# A minibinder against apolipoprotein M

The surface covered by the binder in this study ran from a short helical stretch of apolipoprotein M, across several β-strands, to a group of neighbouring loops. The target protein came from a fish of the Percomorphaceae, and the binder was a helical miniprotein of 86 residues.

Target sequence: MLKEVFSLVLSLYTLLYQTIVPCLEPEMLSVNTIDRQKHLGTWYFKAAVSHREADIQKFRVLDNIVFTMEERANDTLLLTGHMRMGDNCIKQTWTYHINLESNDLELEGRPQRKNLLWSGKWAECSECIIFQEIEPPLDKEKGTQDSLHRHMLYARSSNSSEMVATFLKNAACHSMQASVTPRQEKEFCT

Starting binder: MDEERRRLRREQFEKFKEEIEEFLREFLKKKGYDPDGEPTDEEMDRFFEENEEKVEAIRIKYWFSGADDDPLIEYIERLRRKHGRR

Here is the predicted structure of the unmutated complex.
């Protein structure tokens, strides 16, 4: 009886505390000409998080991912991904058009996808960057099944993973409890 | 509504279908089956069972190429509807 009452009270207190204590706010990065130079080059995938498993499930089949971000003419960024799946290497590219007014990146072919860059503050990692992707559903009648909202953590270091636990904790504070981390048991693709 | 997004998804799926069916044709020919006919349910099951790694590579290629929908699931669903599979 008393144990059950104490447990209920503690559970209620925990729920109320979670709803009134603010989560760590991430720091948005600028995509302007000077600041974007700091984000170019090689990045190693460390984690992805979302409210929904469907938004991150495809990362689970990959052992590791290396991304390279390069600047092109006309305010364009080229992201090249080298993905390790079993013994195979898969190369893919994405072209982003910089929108200076909205401080975001527009993925070529998906103009309704909002792409934002954040500092590694959520991971307490100065050599990290977070890439956020948001896309509303294409068909409102089907609900949210073809929508997207995920955050992906990247680091300059290929072999370091200490920032992942902090990233996952802060993402969970924002109700993003689905997560994936790479196994990283095989060689990076080149 | 974004008609270009729908067109891109269709385009990526058709590229997936073309690549996977060319691979299937090669598999059927290698096994001594008719590569130009409609494969049986058993032939399709064998194809996926014996070629999991390459099918997954093709799946990932087109899943990451700008369409987030899983093209292999869509392909299998279309196959089931076409053949009336349970």
């Amino acid at each position: 009886m008393l144990k059950e009452v104490f447990s209920l009270v503690l559970s209620l207190y925990t729920l109320l505390y979670q709803t009134i204590v603010p989560c760590l706010e991430p720091e948005m990065l600028s995509v302007n000409t000077i600041d974007r130079q700091k984000h170019l080059g090689t990045w190693y995938f460390k984690a992805a998080v979302s409210h929904r498993e469907a938004d991150i499930q495809k990362f689970r089949v990959l052992d590791n991912i290396v991304f390279t971000m390069e600047e092109r003419a006309n305010d364009t960024l080229l992201l090249t991904g080298h993905m390790r799946m079993g013994d195979n290497c898969i190369k893919q590219t994405w072209t982003y058009h910089i929108n200076l007014e909205s401080n975001d990146l527009e993925l070529e072919g998906r103009p309704q996808r909002k792409n934002l860059l954040w500092s590694g503050k959520w991971a307490e990692c100065s050599e990290c960057i977070i890439f956020q992707e948001i896309e509303p559903p294409l068909d409102k009648e089907k609900g949210t099944q073809d929508s997207l909202h995920r955050h992906m953590l990247y680091a300059r270091s290929s072999n370091s993973s200490e920032m992942v636990a902090t990233f996952l904790k802060n993402a969970a504070c924002h109700s993003m409890q689905a997560s994936v981390t790479p196994r990283q048991e095989k060689e990076f693709c080149t | 509504m974004d008609e270009e997004r729908r067109r891109l998804r269709r385009e990526q799926f058709e590229k997936f279908k073309e690549e996977i069916e060319e691979f299937l044709r090669e598999f059927l020919k290698k096994k001594g089956y008719d590569p130009d006919g409609e494969p049986t349910d058993e032939e399709m099951d064998r194809f996926f069972e014996e070629n999991e790694e390459k099918v997954e590579a093709i799946r990932i290629k087109y899943w990451f190429s700008g369409a987030d929908d899983d093209p292999l699931i869509e392909y299998i669903e279309r196959l089931r509807r076409k053949h009336g599979r349970r």

All structures were computed, and the effect of each mutation was inferred from a prediction of the interface rather than measured. Every mutant was made from the best binder so far, the current lead, and compared with it. The starting design could not be placed on the target with confidence, so its residues had no assignable contacts.

## Along the binder's helices

The first mutant combined Arg9Gln in the binder's first helix with Trp63Phe in its second. This sequence was predicted to bind the target more loosely. Its placement was also uncertain, so neither the lost charge nor the smaller ring could be tied to the result.

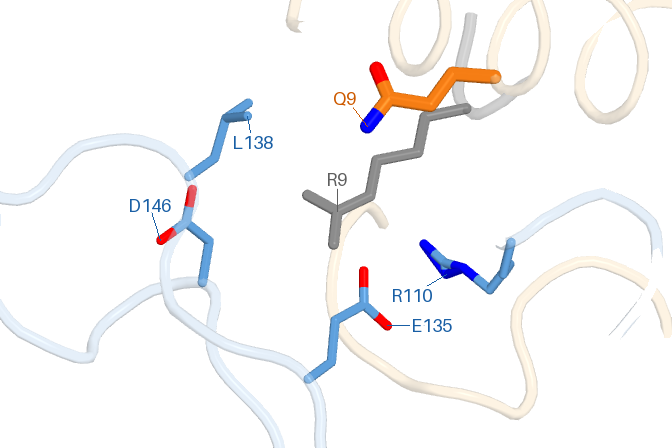
Arg9Gln near target Arg110, Glu135, Leu138 and Asp146, with the old side chain in gray, the new one in orange and target residues in blue. Only one of the repeated predictions is pictured each time, with dashes for its possible hydrogen bonds; some don't hold up in repeat predictions, and the text doesn't count them.

Glu53Met replaced an acid in the second helix with a flexible nonpolar side chain. With this mutation applied, predicted binding stayed about flat. The model still found no reliable arrangement, and the starting design remained the current lead.

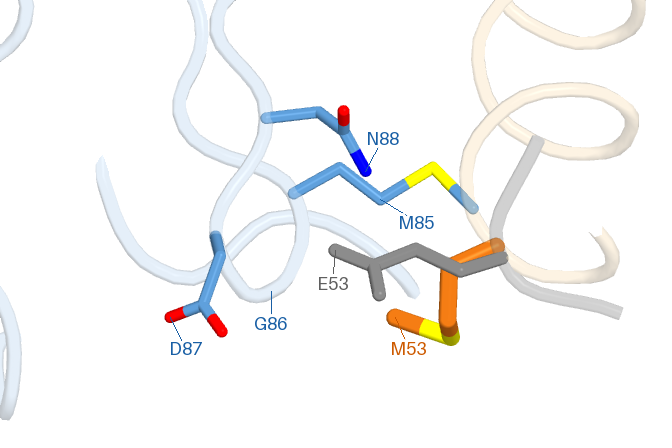
Glu53Met beside target Met85, Gly86, Asp87 and Asn88.

Lys61Tyr and Phe64Gln together added an aromatic ring at one position of the second helix and removed one from another. The pair seemed to hurt modelled binding. With neither complex well defined, no contact could account for the decline.

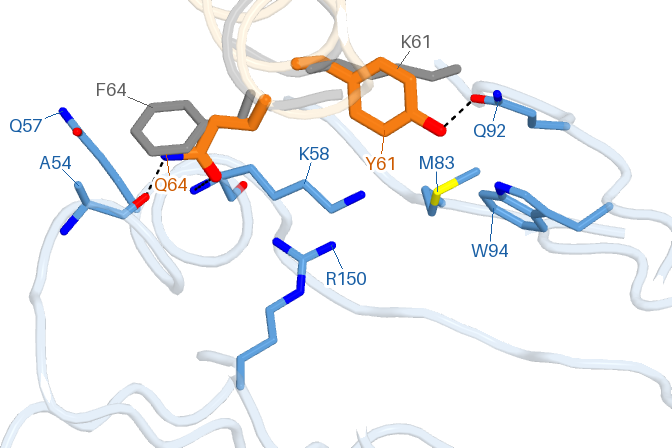
Phe64Gln and Lys61Tyr, with the old binder laid onto the new pose, among target residues including Lys58, Met83, Gln92 and Trp94.

Trp63Leu exchanged a bulky indole in the second helix for a compact aliphatic side chain. It greatly strengthened predicted binding, and the mutant became the current lead. The binder now had a well-defined position, in which Leu63 lay against target Lys58 and hydrogen-bonded to it through its own backbone. Leucine suits the hydrocarbon stem of a lysine, and tryptophan may have been too large to let the helix settle there.

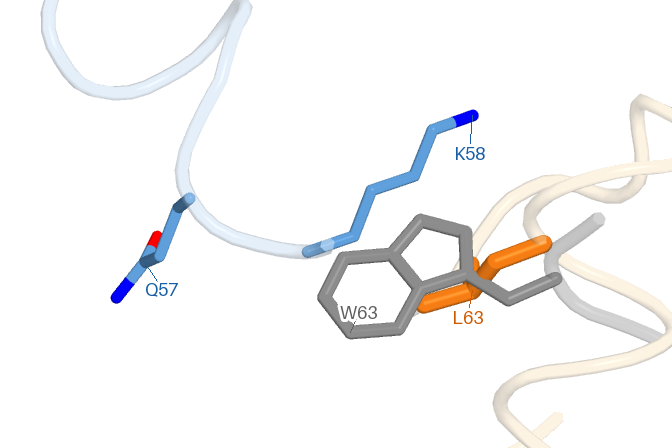
Trp63Leu beside target Gln57 and Lys58.

## The Arg110 loop and the strands

Arg5Tyr was paired with Lys61Arg. Binder Arg5 had touched target Gln112 and Leu138, formed a salt bridge with Glu135 and hydrogen-bonded to the backbone of Pro136. Binder Lys61 had rested on target Ile90, with a backbone hydrogen bond to Gln92. When evaluated, this mutant was predicted to bind more weakly than the current lead.

Arg61 kept the lysine's contacts, while Tyr5 hydrogen-bonded to target Arg110 and Glu135 but could form no salt bridge. Binder Asp2, Leu8 and Arg9 lost contacts with target Leu138, Pro111 and Asp146, respectively. The ring may have displaced the first helix, although the two mutations were not separated.

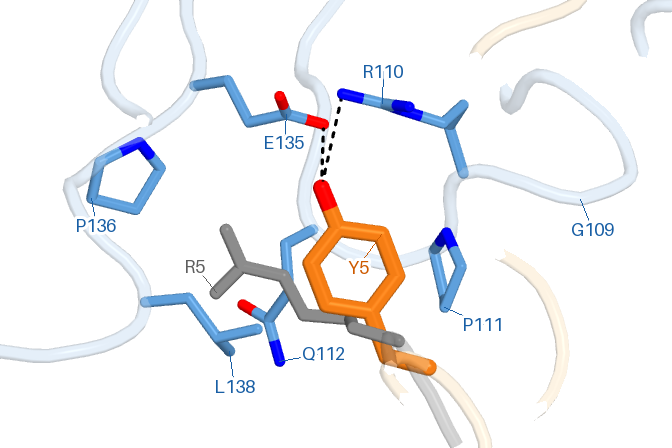
Arg5Tyr among target residues including Arg110, Gln112, Glu135, Pro136 and Leu138.

Glu56Val and Ala67Glu altered a second-helix residue that grazed target Met85 and a loop residue that grazed target Arg110. The sequence containing both was predicted to bind far more loosely. Val56 packed against Met85, but Glu67 found no stable partner. Binder Ile60 lost its contact with Met85, and the backbone hydrogen bonds from binder Leu63 and Phe64 to target Lys58 and Trp94 disappeared. The second helix had apparently been unseated, whether by the helix-disfavouring valine, the added charge or both.

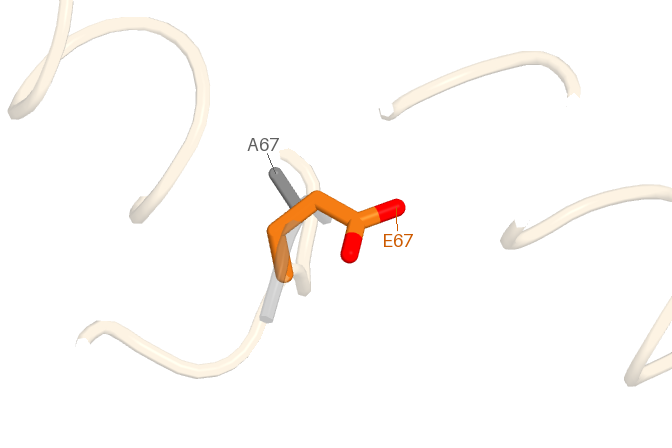
Ala67Glu, with no target residue close enough to be drawn.

Leu8Phe enlarged a first-helix side chain that lay on target Gly109 and Pro111. Once it was applied, predicted binding went up, and the mutant became the current lead. Phe8 covered Gly109 and Arg110 of the target. Glycine leaves the backbone exposed, and a flat ring probably fitted that surface and the adjoining arginine better than leucine did. The gain came although binder Leu63 no longer packed on target Lys58 and binder Glu53 lost a hydrogen bond to the backbone of target Asp87.

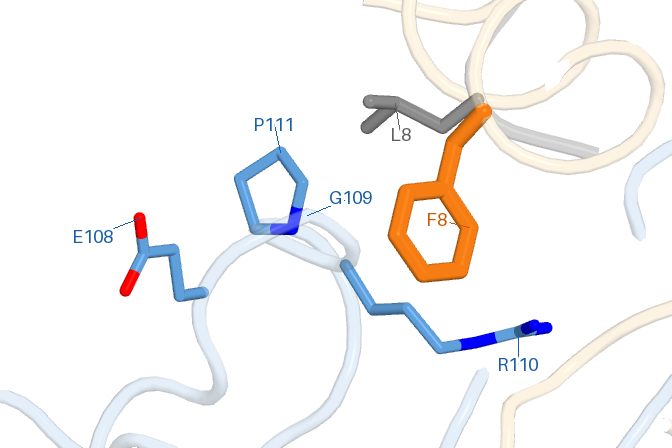
Leu8Phe against target Glu108, Gly109, Arg110 and Pro111.

Phe8Trp further enlarged the ring over target Gly109 and Arg110, while Leu63Glu put an acid at the position whose backbone bonded to target Lys58. The combination appeared to hurt predicted binding. Trp8 shifted to target Glu108 and Gly109, and binder Arg5 lost its packing on target Gln112 and came close to the like-charged Arg110. Glu63 retained the backbone bond but formed no salt bridge with the lysine. Either an oversized ring or an unpaired charge could have been responsible.

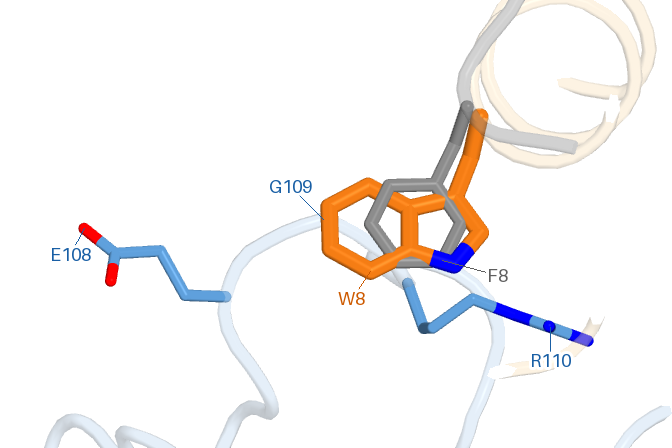
Phe8Trp beside target Glu108, Gly109 and Arg110.

## The second helix beside Met85 and Gln92

Glu56Met returned to the binder residue that only brushed target Met85. It left predicted binding essentially unchanged and was not kept. Methionine made equally little contact, which suggested that position 56 was too peripheral for a nonpolar side chain to add much.

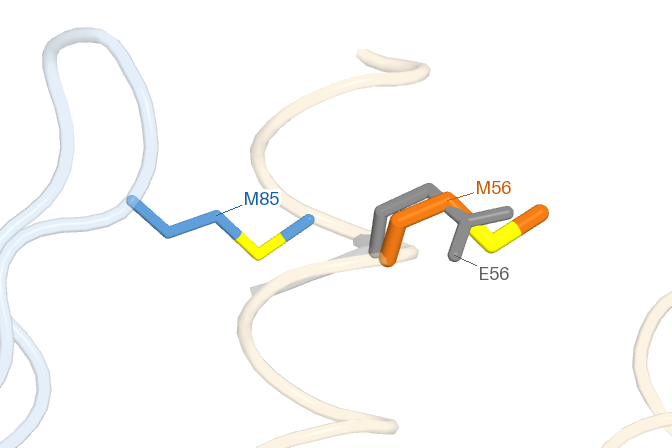
Glu56Met beside target Met85.

Ser65Asn lengthened a side chain at the end of the second helix that had scarcely reached target Gln92. On evaluation, the mutant was expected to bind more weakly than the current lead. Asn65 packed against Gln92 and hydrogen-bonded to it, but the backbone bond from binder Lys61 to the same glutamine was lost. The new interaction seemed to have displaced a more useful one.

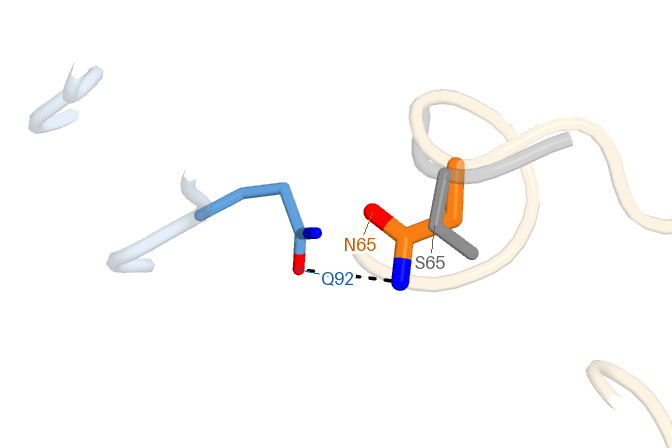
Ser65Asn beside target Gln92.

Glu53Asp shortened a binder acid that lay near the likewise negative target Asp87. The resulting sequence was predicted to bind about as tightly as the current lead, which was retained. Asp53 was no longer close to Asp87 and only skimmed target Asn88, so the repulsion had probably cost little.

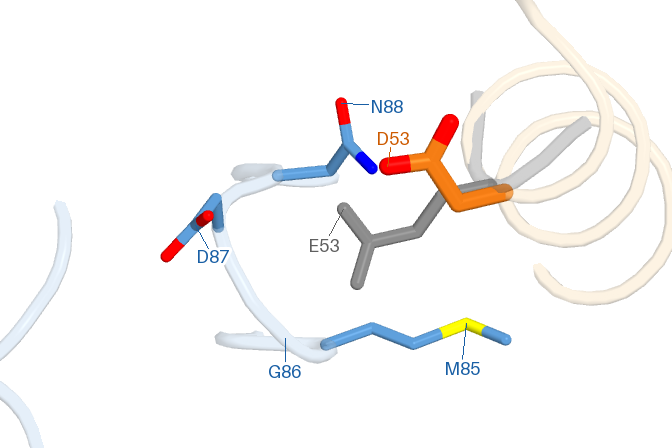
Glu53Asp near target Met85, Gly86, Asp87 and Asn88.

## The charged loops and the Asp87 edge

Arg9Lys was introduced together with Glu53Asn. Binder Arg9 had touched target Leu138 and formed a salt bridge with Asp146 while lying near the positive Arg110, and binder Glu53 still sat near target Asp87. With both mutations applied, predicted binding rose, and this mutant became the current lead.

Lys9 kept the salt bridge and packed against Asp146, whereas Asn53 made only glancing contact with target Asn88. Binder Arg5 also shifted, trading its packing on target Gln112 for Arg110 and gaining a hydrogen bond to the backbone of Asp146. These contacts alone did not show which mutation mattered.

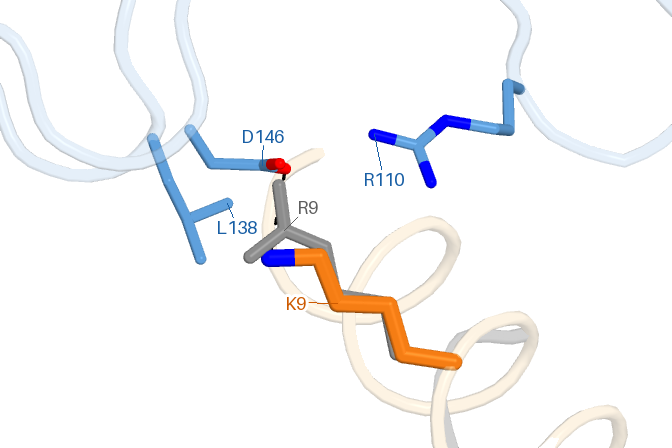
Arg9Lys among target Arg110, Leu138 and Asp146.

Lys9Arg reversed just the first of those mutations, at the residue paired with target Asp146. It seemed to impair modelled binding, which identified lysine as the preferred residue. Arg9 made the same kinds of contact, but binder Arg5 lost its packing on target Arg110 and Glu135 and its bond to the Asp146 backbone. The slimmer lysine may have fitted more easily among these crowded charges.

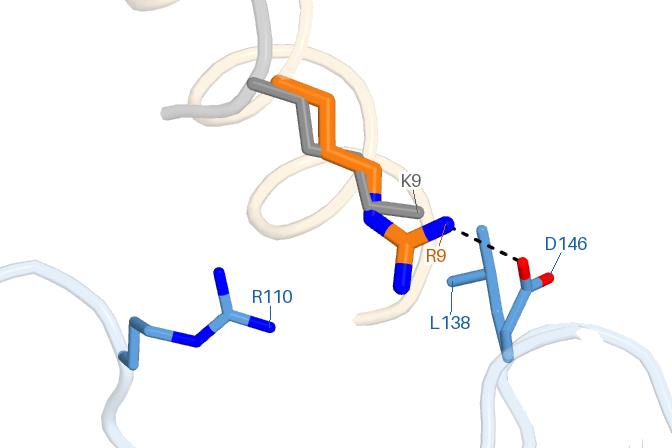
Lys9Arg among target Arg110, Leu138 and Asp146.

Asn53Glu reversed the other mutation, at the residue grazing target Asn88. It left predicted binding much as it was, even though the acid again approached target Asp87. The earlier gain was therefore attributable to Lys9, and Asn53 simply remained in the current lead.

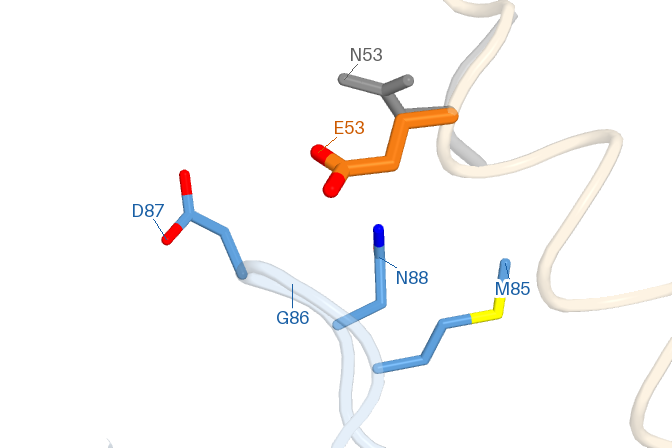
Asn53Glu near target Met85, Gly86, Asp87 and Asn88.

Arg5Ile removed a binder side chain that formed salt bridges with target Glu135 and Asp146, hydrogen-bonded to Gln112 and the backbones of Pro136 and Asp146, and packed on Arg110 and Leu138. When evaluated, the mutant was predicted to bind about as strongly as the current lead, and it was not adopted.

Ile5 packed on target Arg110, Pro111, Gln112 and Leu138, while binder Lys9 lost its salt bridge to Asp146. Nonpolar packing and reduced repulsion from Arg110 may have offset the missing polar bonds. The result also cautioned against explaining the advantage of Lys9 solely through the bonds made by Arg5.

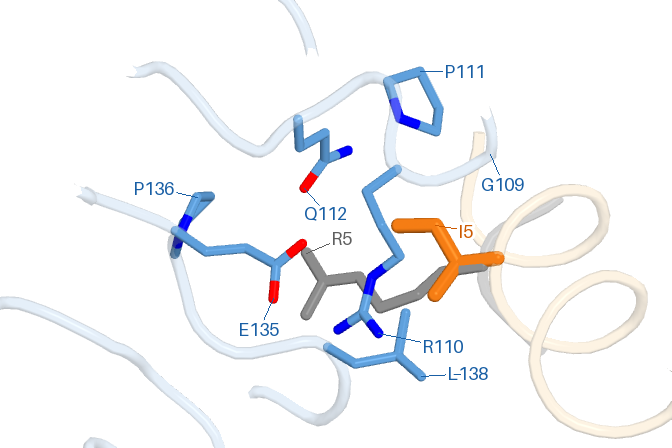
Arg5Ile among target residues including Arg110, Pro111, Gln112, Glu135 and Leu138.

## Asn88 and the Met85–Trp94 surface

Asn53Ser placed a small hydroxyl at the binder position that lightly touched target Asn88. The sequence containing it was predicted to bind with about the same tightness and was not carried forward. Ser53 hydrogen-bonded to Asn88 through both backbone and side chain, but such bonds at the rim probably did little more than replace bonds to water.

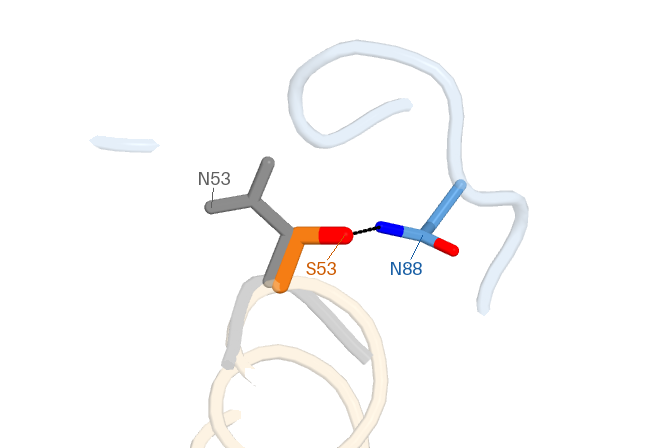
Asn53Ser beside target Asn88.

Asn53Asp turned the same amide, at the fringe of target Asn88, into an acid. Predicted binding stayed flat, and the current lead stood. Asp53 was just as loosely engaged, and the loss of a contact between binder Met1 and target Pro111 had no evident cost.

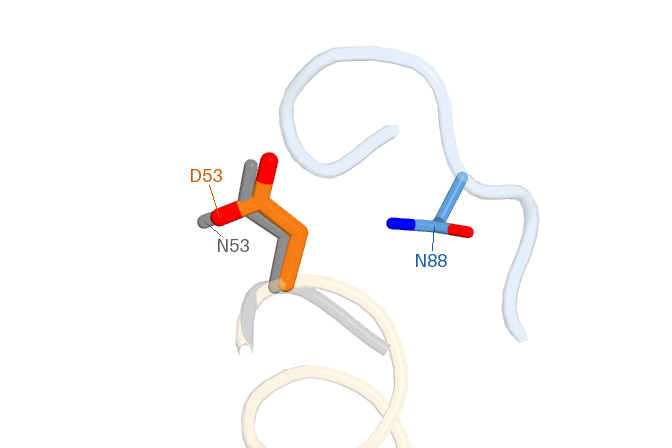
Asn53Asp beside target Asn88.

Ile60Arg and Phe64Arg charged two nonpolar residues of the second helix. Binder Ile60 had packed on target Val61, Met85 and Ile90. Binder Phe64 had lain among target Lys58, Phe59, Leu62, Met83 and Trp94, with a backbone hydrogen bond to the last. The pair appeared to hurt predicted binding severely, and the binder could no longer be placed with confidence. Burying positive charge in this largely hydrophobic patch was the likely cause, though the share of each mutation was unknown.

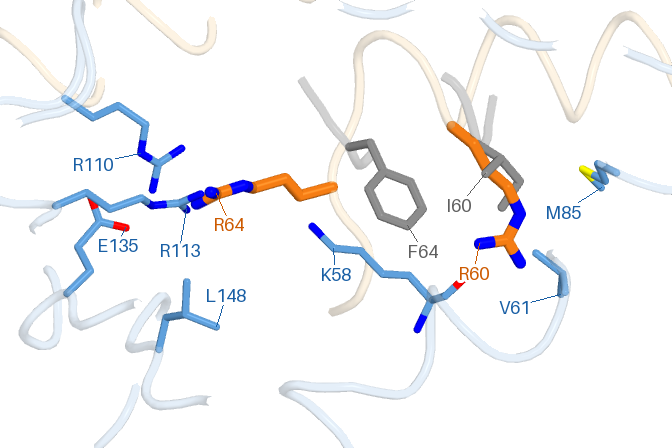
Phe64Arg and Ile60Arg, with the mutant laid onto the earlier design's pose, among target residues including Lys58, Val61 and Met85.

## The interface as a whole

The best design carried Leu8Phe, Arg9Lys, Glu53Asn and Trp63Leu. It was predicted to bind far better than the starting design, with a confidently modelled interface.

Final binder: MDEERRRFKREQFEKFKEEIEEFLREFLKKKGYDPDGEPTDEEMDRFFEENENKVEAIRIKYLFSGADDDPLIEYIERLRRKHGRR

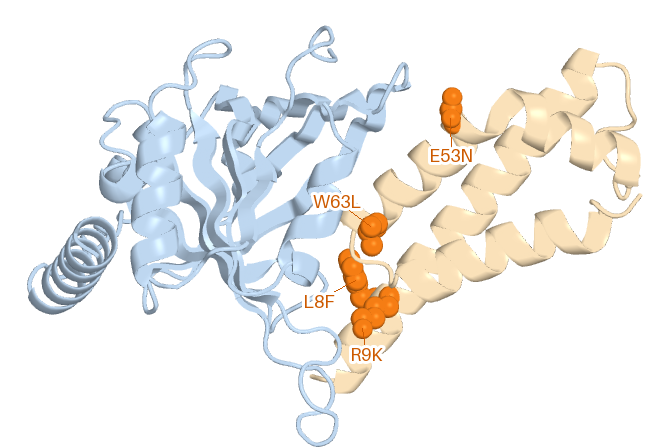
The whole final complex, with the target in pale blue, the binder in pale orange and side chains that differ from the start as orange spheres.

The predictions favoured a nonpolar face on the binder's second helix, with Ile60 over target Val61, Met85 and Ile90, and Phe64 among target Phe59, Leu62, Met83 and Trp94. Beside target Lys58, leucine at binder position 63 served far better than tryptophan. Backbone hydrogen bonds from binder positions 61, 63 and 64 were worth preserving, as their loss accompanied weaker predicted binding, and the small Ser65 left room for the bond to target Gln92.

On the first helix, the predictions favoured phenylalanine at position 8, over target Gly109 and Arg110, and lysine rather than arginine at position 9, beside target Asp146. Binder position 5 accepted either a charged arginine or a nonpolar isoleucine. Position 53 was indifferent to every residue tried, and position 56 tolerated glutamate or methionine.

The changes to avoid were arginines at binder positions 60 and 64 together, Val56 combined with Glu67, and asparagine at position 65. Tyr5 with Arg61, and Trp8 with Glu63, were also disfavoured, though only as pairs. Overall, the predictions favoured well-sized side chains on the hydrophobic patch and the Arg110 loop over extra hydrogen bonds at the rim.